Mutations in an antibody Fv modelled against a streptococcal SnoaL-like protein

The starting design is an antibody Fv modelled on the strands and adjoining loops of a SnoaL-like domain-containing protein from Streptococcus. All structures and outcomes here are computed, so each verdict reflects a predicted interface rather than an experiment.

Target: MTILEHYFYLSDLAVTDKRSLQKLCCLFKDDAIIEANDGHRYSGRREIDSFFTEFFSRNAETRHLYDIRELSDTVQQANWGVVCRRKNGAYIALTGTDIAEVEDGKISHLTITSNN

Starting design: VH: QVQLQESGPGLVKPSETLSLTCTVSGGSLSIHSVSWVRQPPGKGLEWIGYIRVSGSKYYNPSLKSRLTISVDMSKSQFSLTLSSATAADTAVYYCARVDLRRQILAFAYWGQGTLVTVSS VL: DIVMTQSPLSLPVTPGEPASISCRSSQSLQGSEDIYMLAWYLQKPGQSPQLLIYLGSNRLSGVPDRFSGSGSGTDFTLKISRVEAEDVGVYYCMQLLKRPYTFGQGTRLEIK

The predicted pose of the binder on its target:
């Protein structure tokens, strides 16, 4: 299982399971960067933990489909789709692309691009 | 618009340390990694190494023993030093980067380059 | 290290005629599936390199459609369907599959 496969697997679990959220965050290096779709950059352990906590706090359930490509010795790409059921009952469907740079078996940089 | 600009001393004496900076400007999301590439006059391109803003780095083995690449995020600056300079290090030095947001996985952005001459 | 070998090294062309530049790698540039970490750059006289093609065949936005990249495995080609005077310069292929990243030695395109 590639690191991005673990990422998406844990992402669906992390909505309701704190232990899976902790495991998801541990896929990242301590000094990693997440560039979110809105352009905001989350740098380092504390901000990455906040990013995922805040991202999942709005949802009651998520289900991802994804196609992962290993582009080079350090770069992985995922094309994904997700259905989210919000806590207010609304359903949201999104698609996007992630580019991950990987070092020492962990994500050092994740760029998240959403199509909508 | 993202822009890259190299700066350096122009002239370096043999055995001294060559030092360069690359300043990245334009946009709040402009910096995630920078590669260094050099080109001796009239010759081809050589990739030197990169540093990611996380601190992760990789040096071309051909230069690894003399090379240091660093980043100062507060200044949006990437630095290169090459110790024990020789005439073989005379080159135009470029900084370059990919565009992960647009999924352009090659050097979409280059600085103008700066010539460093190693000579007595 | 992956060695990139270009041919020809010098390419005189009459304007309006096609041009073709070959790049061969010492090992396959295929990552996952049919994705090739191979780029083409043009360095015009006195300028920095500029990206033309990435991932073997993807033309960067703003690059004229007379430029095309093709190939697989170890053999890659850049084609210019009709050479224009502004196309003069040195063309480099580059692999980004495995560190250290490496360039071909360059192909100088000139108007004859």
């Amino acid at each position: 299982m590639t690191i991005l496969e673990h990422y998406f697997y844990l992402s669906d679990l992390a909505v309701t399971d704190k232990r899976s959220l902790q495991k998801l965050c541990c896929l990242f290096k301590d000094d990693a960067i997440i560039e979110a779709n809105d352009g905001h950059r989350y740098s380092g352990r504390r901000e990455i933990d906040s990013f995922f906590t805040e991202f999942f706090s709005r949802n009651a359930e998520t289900r991802h489909l994804y196609d992962i490509r290993e582009l080079s010795d350090t770069v992985q790409q995922a094309n994904w789709g997700v259905v989210c059921r919000r806590k207010n009952g609304a359903y949201i469907a999104l698609t996007g692309t992630d580019i991950a740079e990987v070092e020492d078996g962990k994500i050092s940089h994740l760029t998240i691009t959403s199509n909508n | 618009q993202v822009q890259l600009q190299e700066s350096g001393p122009g002239l370096v004496k043999p055995s001294e340390t060559l030092s360069l900076t690359c300043t990245v400007s334009g946009g709040s999301l402009s910096i995630h990694s920078v590669s260094w590439v050099r080109q001796p006059p009239g010759k081809g391109l050589e990739w030197i190494g990169y540093i990611r803003v996380s601190g992760s780095k990789y040096y071309n083995p051909s230069l690894k023993s003399r090379l240091t690449i660093s980043v100062d995020m507060s200044k949006s600056q990437f630095s290169l030093t090459l110790s024990s300079a020789t005439a073989a290090d005379t080159a135009v030095y470029y900084c370059a980067r990919v565009d992960l947001r647009r999924q352009i996985l090659a050097f979409a952005y280059w600085g103008q380059g700066t010539l460093v001459t190693v000579s007595s | 290290d992956i060695v990139m070998t270009q041919s020809p090294l010098s390419l005189p062309v009459t304007p309006g005629e096609p041009a073709s530049i070959s790049c061969r790698s010492s090992q396959s540039l295929q990552g996952s599936e049919d994705i090739y970490m191979l780029a083409w750059y043009l360095q015009k006289p006195g300028q920095s390199p500029q990206l033309l093609i990435y991932l073997g065949s993807n033309r960067l936005s703003g690059v004229p459609d007379r430029f095309s990249g093709s190939g697989s495995g170890t053999d890659f080609t850049l084609k210019i369907s009709r050479v224009e005077a502004e196309d003069v310069g040195v063309y480099y292929c580059m692999q980004l599959l495995k560190r250290p990243y490496t360039f071909g030695q360059g192909t100088r395109l000139e108007i004859k």

Numbering is sequential along each chain, not by an antibody scheme. Binder residues are marked VH or VL, and unmarked residues belong to the target.

In CDR-H3, VH Leu100 rests on Ile99 and Thr111, VH Gln103 on Thr97 and Ile99, and VH Leu105 on Leu71. VH Arg101 hydrogen-bonds to Thr113 and the backbone of Glu35, Ala36 and Ile112. In CDR-H2, VH Arg52 forms salt bridges with Glu101 and Glu103. The light chain follows the stretch from Arg69 to Thr74: VL Ser32 and VL Leu97 make backbone hydrogen bonds with Glu70 and Asp73, VL Ile35 and VL Met37 cover Leu71, and VL Arg99 pairs with Asp73 and Glu103. This design is the first reference.

The first variant combines VH Ser54Tyr, VH Leu100Phe and VH Leu105Ile, and the calculation rates it about level with the reference. The phenylalanine adds Glu101 to the leucine's contacts, the isoleucine stays on Leu71, and the tyrosine trades Asp31 for Ile33 and Ser43. VH Ser30 gains a hydrogen bond to Glu35 while VH Gln103 loses one to Gln77. The reference is unchanged.

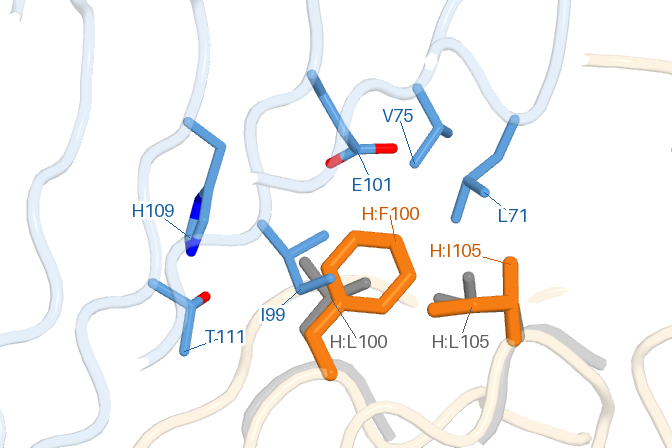
VH Leu100Phe and VH Leu105Ile near Leu71, Ile99, Glu101 and Thr111, with old side chains gray, new ones orange and target residues blue. Throughout, dashed lines are the polar contacts of just the one model drawn; the discussion ignores those that don't recur across predictions.

VH Ser54Thr with VH Arg101His is predicted to bind worse. The threonine keeps the contact with Asp31, but the histidine only grazes Thr111 and Thr113, and the arginine's hydrogen bonds vanish. Histidine is probably too short to reach the backbone carbonyls that a guanidinium group can bridge.

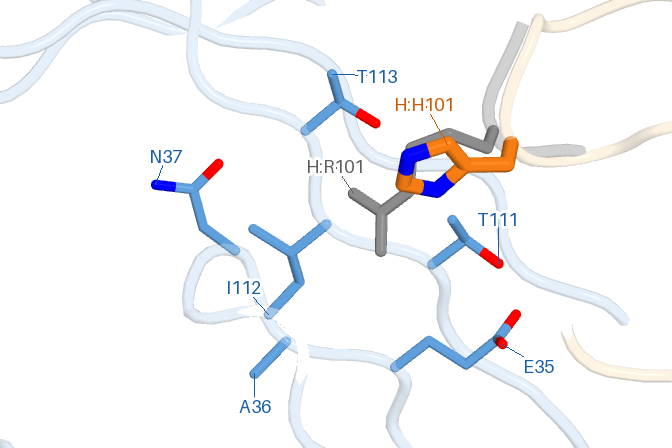
VH Arg101His beside Glu35, Ala36, Thr111, Ile112 and Thr113.

Together, VH Arg52Ser, VH Ser54Gly and VH Arg101Asn are strongly disfavored by the calculation. The Fv has no reliable placement, so new contacts cannot be read. Both the arginine that paired with Glu101 and Glu103 and the one that held the target backbone are gone, and either loss could matter.

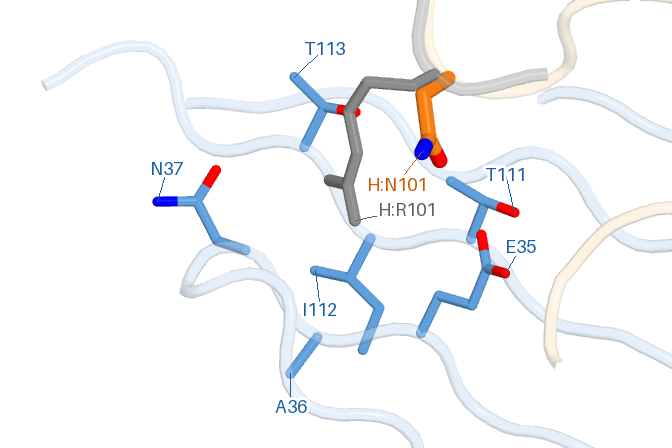
VH Arg101Asn laid onto the reference pose, near Glu35, Ala36, Ile112 and Thr113.

The pair VH Arg101Tyr and VL Ser32Asn is predicted to bind far worse, and its pose is uncertain. A rigid phenol is unlikely to reproduce the arginine's spread of hydrogen bonds, and asparagine may crowd the spot where CDR-L1 meets the Glu70 backbone.

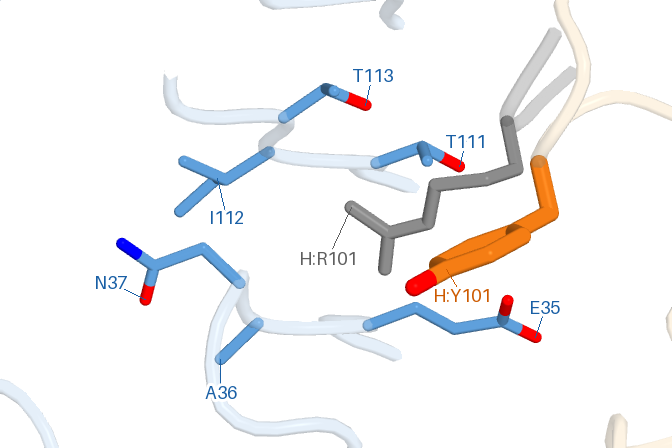
VH Arg101Tyr with Glu35, Ala36, Asn37, Ile112 and Thr113.

VH Ser54Tyr plus VH Ser56Ala, both in CDR-H2, is disfavored. The tyrosine leaves Asp31 for Ile33, and the alanine settles against Glu103, which the serine only brushed. These small shifts do not clearly explain the decline, especially as the same tyrosine appeared in a neutral variant.

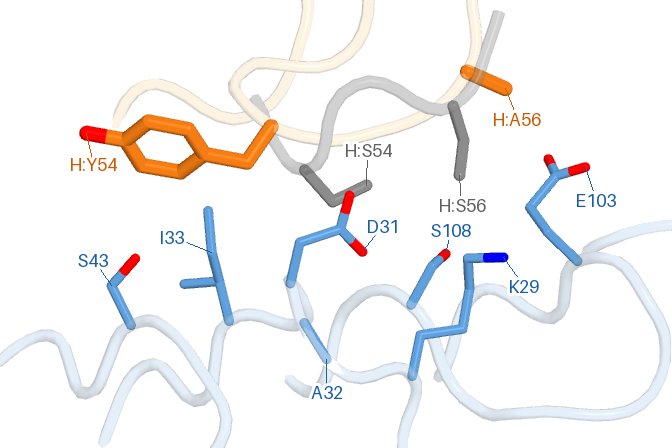
VH Ser54Tyr and VH Ser56Ala near Asp31, Ile33 and Glu103.

With VH Leu29Thr and VH Arg101Glu, predicted binding is far worse. The glutamate replaces a hydrogen-bond donor with a negative charge close to Glu35, a likely source of repulsion. In CDR-H1, the threonine gives up Gly39 and only skims Arg41. VH Leu100 also loses Thr111, and VH Gln103 its bond to Gln77.

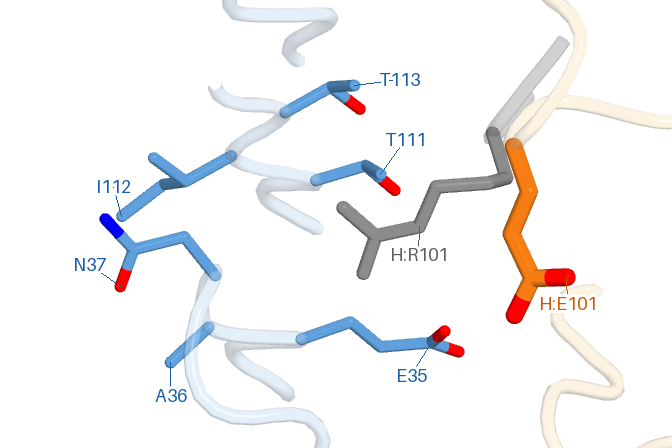
VH Arg101Glu near Glu35, Ala36, Ile112 and Thr113.

VH Arg52His, VH Leu100Tyr and VH Ala106Gly are favored by the calculation and become the reference. The histidine gives up the salt bridges to Glu101 and Glu103, instead lying against Ile33 and His109 and hydrogen-bonding to the latter. The tyrosine keeps Ile99 and Thr111 and adds a hydrogen bond to Glu101, which plausibly suits a surface where nonpolar and acidic groups meet. VH position 106 has no lasting target contact before or after. The gain belongs to the set, and comes despite losing the links from VH Gln103 to Gln77 and VL Arg99 to Asp73.

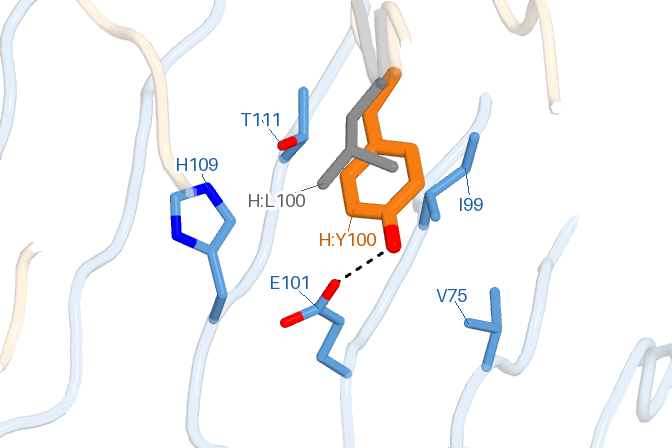
VH Leu100Tyr among Ile99, Glu101, His109 and Thr111.

VH Leu29Ser with VH Ile31Val is predicted to bind better and is carried forward. Both CDR-H1 side chains shrink, yet VH position 29 still only brushes Arg41 and VH position 31 keeps its backbone hydrogen bond to it. VH Tyr100 gains contact with His109, so a subtle resettling may be responsible, but the local contacts offer no explanation.

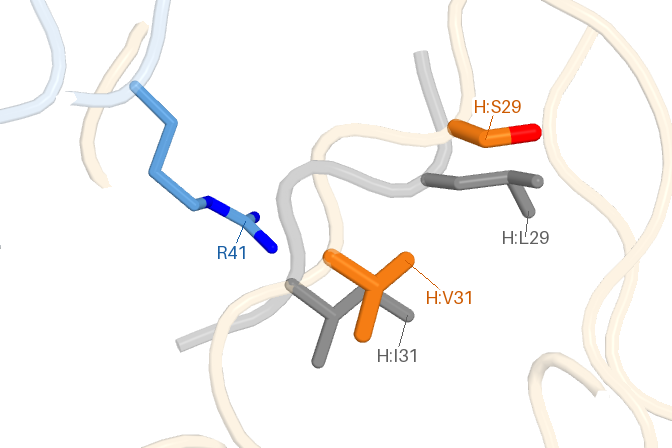
VH Ile31Val and VH Leu29Ser beside Arg41.

The combination of VH Tyr100Phe, VH Arg101Lys and VL Ile35Phe is strongly disfavored. Without the hydroxyl, VH position 100 loses its bond to Glu101, and it shifts from His109 and Thr111 toward Val75. Lysine retains a bond to the Ala36 backbone but none to Glu35, Ile112 or Thr113, suggesting that charge alone cannot replace arginine. VL Phe35 still covers Arg69 and Leu71, though VL Ser32 loses its backbone bond to Glu70.

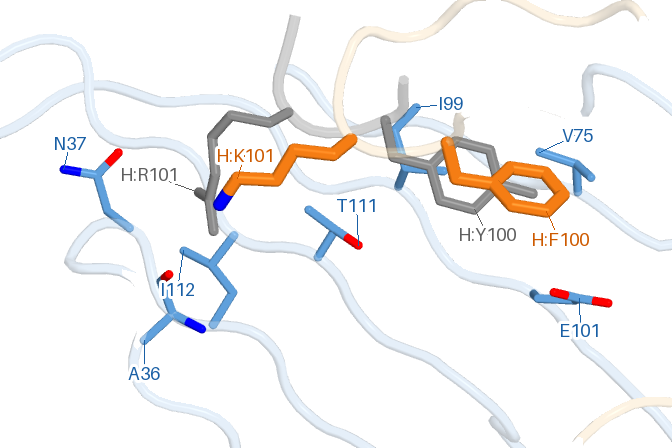
VH Arg101Lys and VH Tyr100Phe with Ala36, Ile99, Glu101, Thr111 and Ile112.

VH Leu105Ser, VL Ser32Asp and VL Arg99Lys together are predicted to bind far worse, and the model finds no convincing pose. Serine removes nonpolar cover from Leu71, aspartate brings negative charge near Glu70, and lysine may pair less well with Glu103. Their effects cannot be separated.

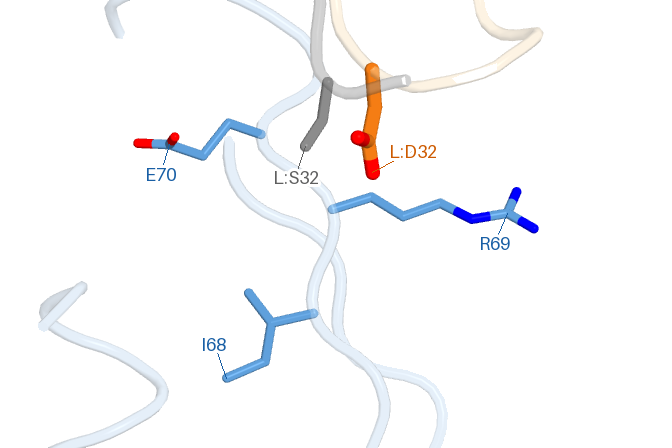
VL Ser32Asp next to Ile68, Arg69 and Glu70.

The calculation disfavors VH Ser30Asp, VH Tyr100Arg and VL Leu97Met. The arginine forms a salt bridge with Glu101 but leaves Ile99, perhaps a poor exchange for ring packing. The methionine stays on Ser72 without the backbone bond to Asp73, and the aspartate, like the serine before it, only grazes Glu35. VH Val31 also loses Arg41, and VH Leu105 loses Leu71.

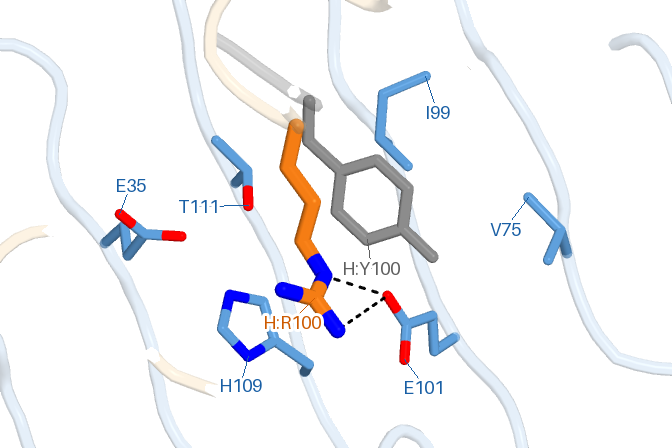
VH Tyr100Arg near Ile99, Glu101, His109 and Thr111.

VH Tyr50Asp with VL Tyr101Phe leaves predicted binding about the same, and the reference stands. The tyrosines had only marginal contact with Glu101 and Thr74, respectively, and their replacements have no steady contact. VH Ser56 gains a hydrogen bond to Glu103, while VL Arg99 loses its salt bridge there and VL Leu97 its bond to Asp73, so those links appear somewhat dispensable.

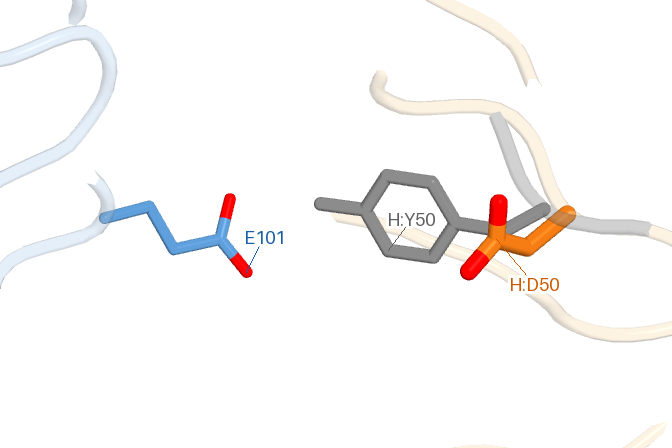
VH Tyr50Asp near Glu101.

A variant carrying VH Leu105Arg, VL Ser32Thr and VL Ile35Phe is strongly disfavored, with no trustworthy pose. All three mutations fall along the stretch from Arg69 to Leu71. A charge against Leu71 and extra bulk in CDR-L1 are both plausible causes.

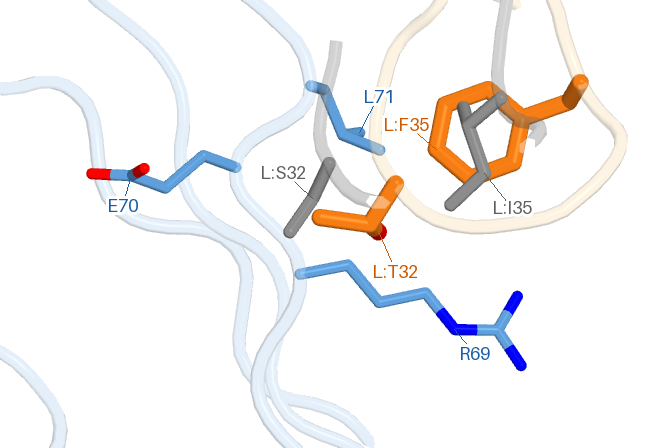
VL Ser32Thr and VL Ile35Phe along Arg69, Glu70 and Leu71.

VL Ile35Phe with VL Lys98Tyr is predicted to bind worse. The phenylalanine keeps Arg69 and Leu71, and the tyrosine lies against Asp73, which the lysine hardly reached. However, VL Ser32 loses both Arg69 and its backbone bond to Glu70. That bond also broke in the earlier posed variant with VL Phe35, suggesting that the ring displaces the loop.

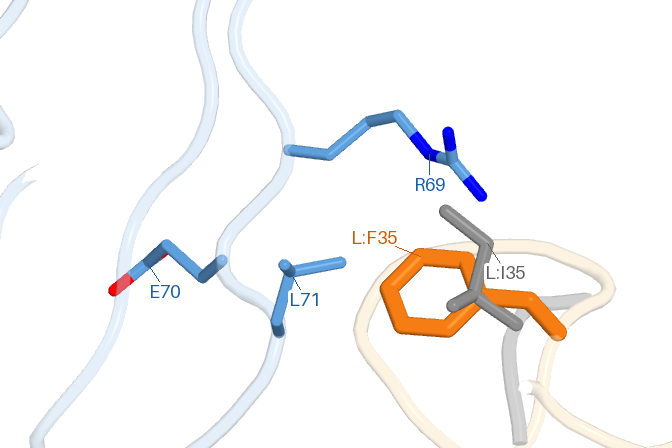
VL Ile35Phe against Arg69, Glu70 and Leu71.

VH Leu105Val, VL Glu33Lys and VL Tyr101Pro are favored and form the new reference. Valine keeps the nonpolar contact with Leu71. VL position 33 has no steady contact before or after, and the proline drops a faint one with Thr74. VL Lys98 gains a salt bridge with Asp73. A more positive light chain may suit this acidic region, though no mutation is tested alone.

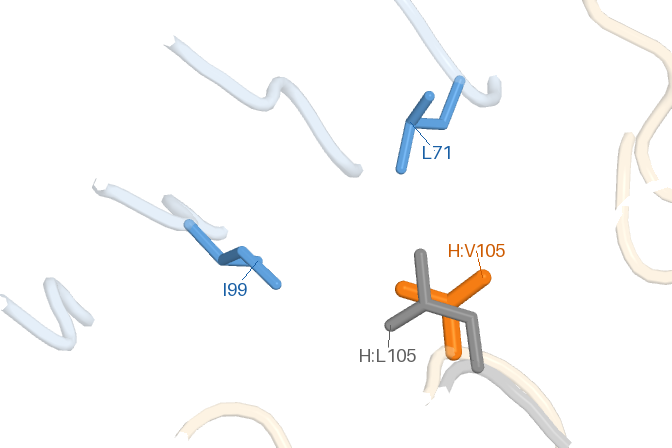
VH Leu105Val with Leu71 and Ile99.

VH Ser29Glu with VH Ser30Arg is neutral in the calculation and is not retained. VH position 29 now bonds to Arg41 through its backbone, which either side chain allows, and the arginine only skims Glu35 and Arg41. Neither new charge forms a salt bridge, and VH Arg101 loses some of its contact with Thr113.

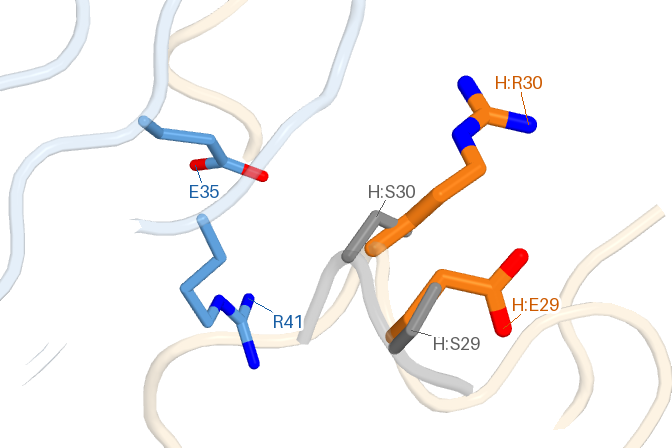
VH Ser29Glu and VH Ser30Arg near Glu35 and Arg41.

For VL Met37Trp with VL Arg99Gln, predicted binding is far worse and the placement is unresolved. Tryptophan may be too bulky where methionine fitted against Leu71 and Ser72, and glutamine cannot keep the salt bridge to Glu103.

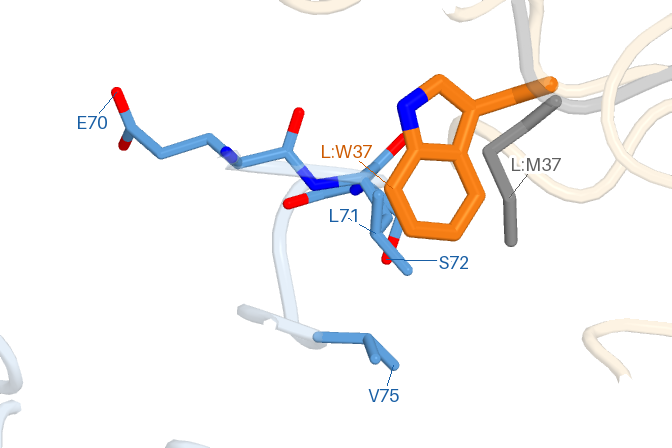
VL Met37Trp laid onto the reference pose, beside Glu70, Leu71, Ser72 and Val75.

The best design carries VH Leu29Ser, VH Ile31Val, VH Arg52His, VH Leu100Tyr, VH Leu105Val, VH Ala106Gly, VL Glu33Lys and VL Tyr101Pro. Its interface is confidently modelled, and it is predicted to bind far better than the start.

Best design: VH: QVQLQESGPGLVKPSETLSLTCTVSGGSSSVHSVSWVRQPPGKGLEWIGYIHVSGSKYYNPSLKSRLTISVDMSKSQFSLTLSSATAADTAVYYCARVDYRRQIVGFAYWGQGTLVTVSS VL: DIVMTQSPLSLPVTPGEPASISCRSSQSLQGSKDIYMLAWYLQKPGQSPQLLIYLGSNRLSGVPDRFSGSGSGTDFTLKISRVEAEDVGVYYCMQLLKRPPTFGQGTRLEIK

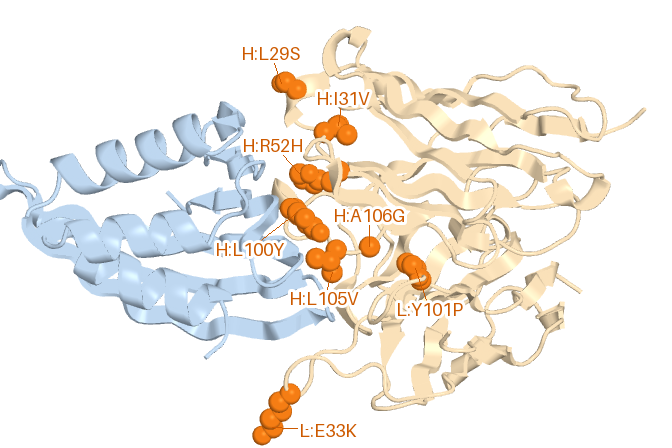
The whole final complex, with the target pale blue, the binder pale orange and side chains that differ from the start as orange spheres.

For this target, the predictions favor a CDR-H3 that combines backbone hydrogen bonding with nonpolar packing. The most consistent preference is arginine at VH position 101, reaching Ala36, Ile112 and Thr113; every variant replacing it is disfavored, even with lysine. The favored designs place tyrosine at VH position 100, over Ile99 and bonded to Glu101, histidine at VH position 52 against Ile33 and His109, and a modest aliphatic residue at VH position 105 on Leu71.

On the light chain, the predictions favor keeping small VL Ser32 against the Glu70 backbone, VL Ile35 and VL Met37 around Leu71, VL Leu97 on Ser72, and VL Lys98 and VL Arg99 facing Asp73 and Glu103. They argue against an acid at VH position 101, polar residues at VH position 105, and larger side chains at VL positions 32, 35 and 37. Because the mutations always come in groups, each of these preferences remains an inference.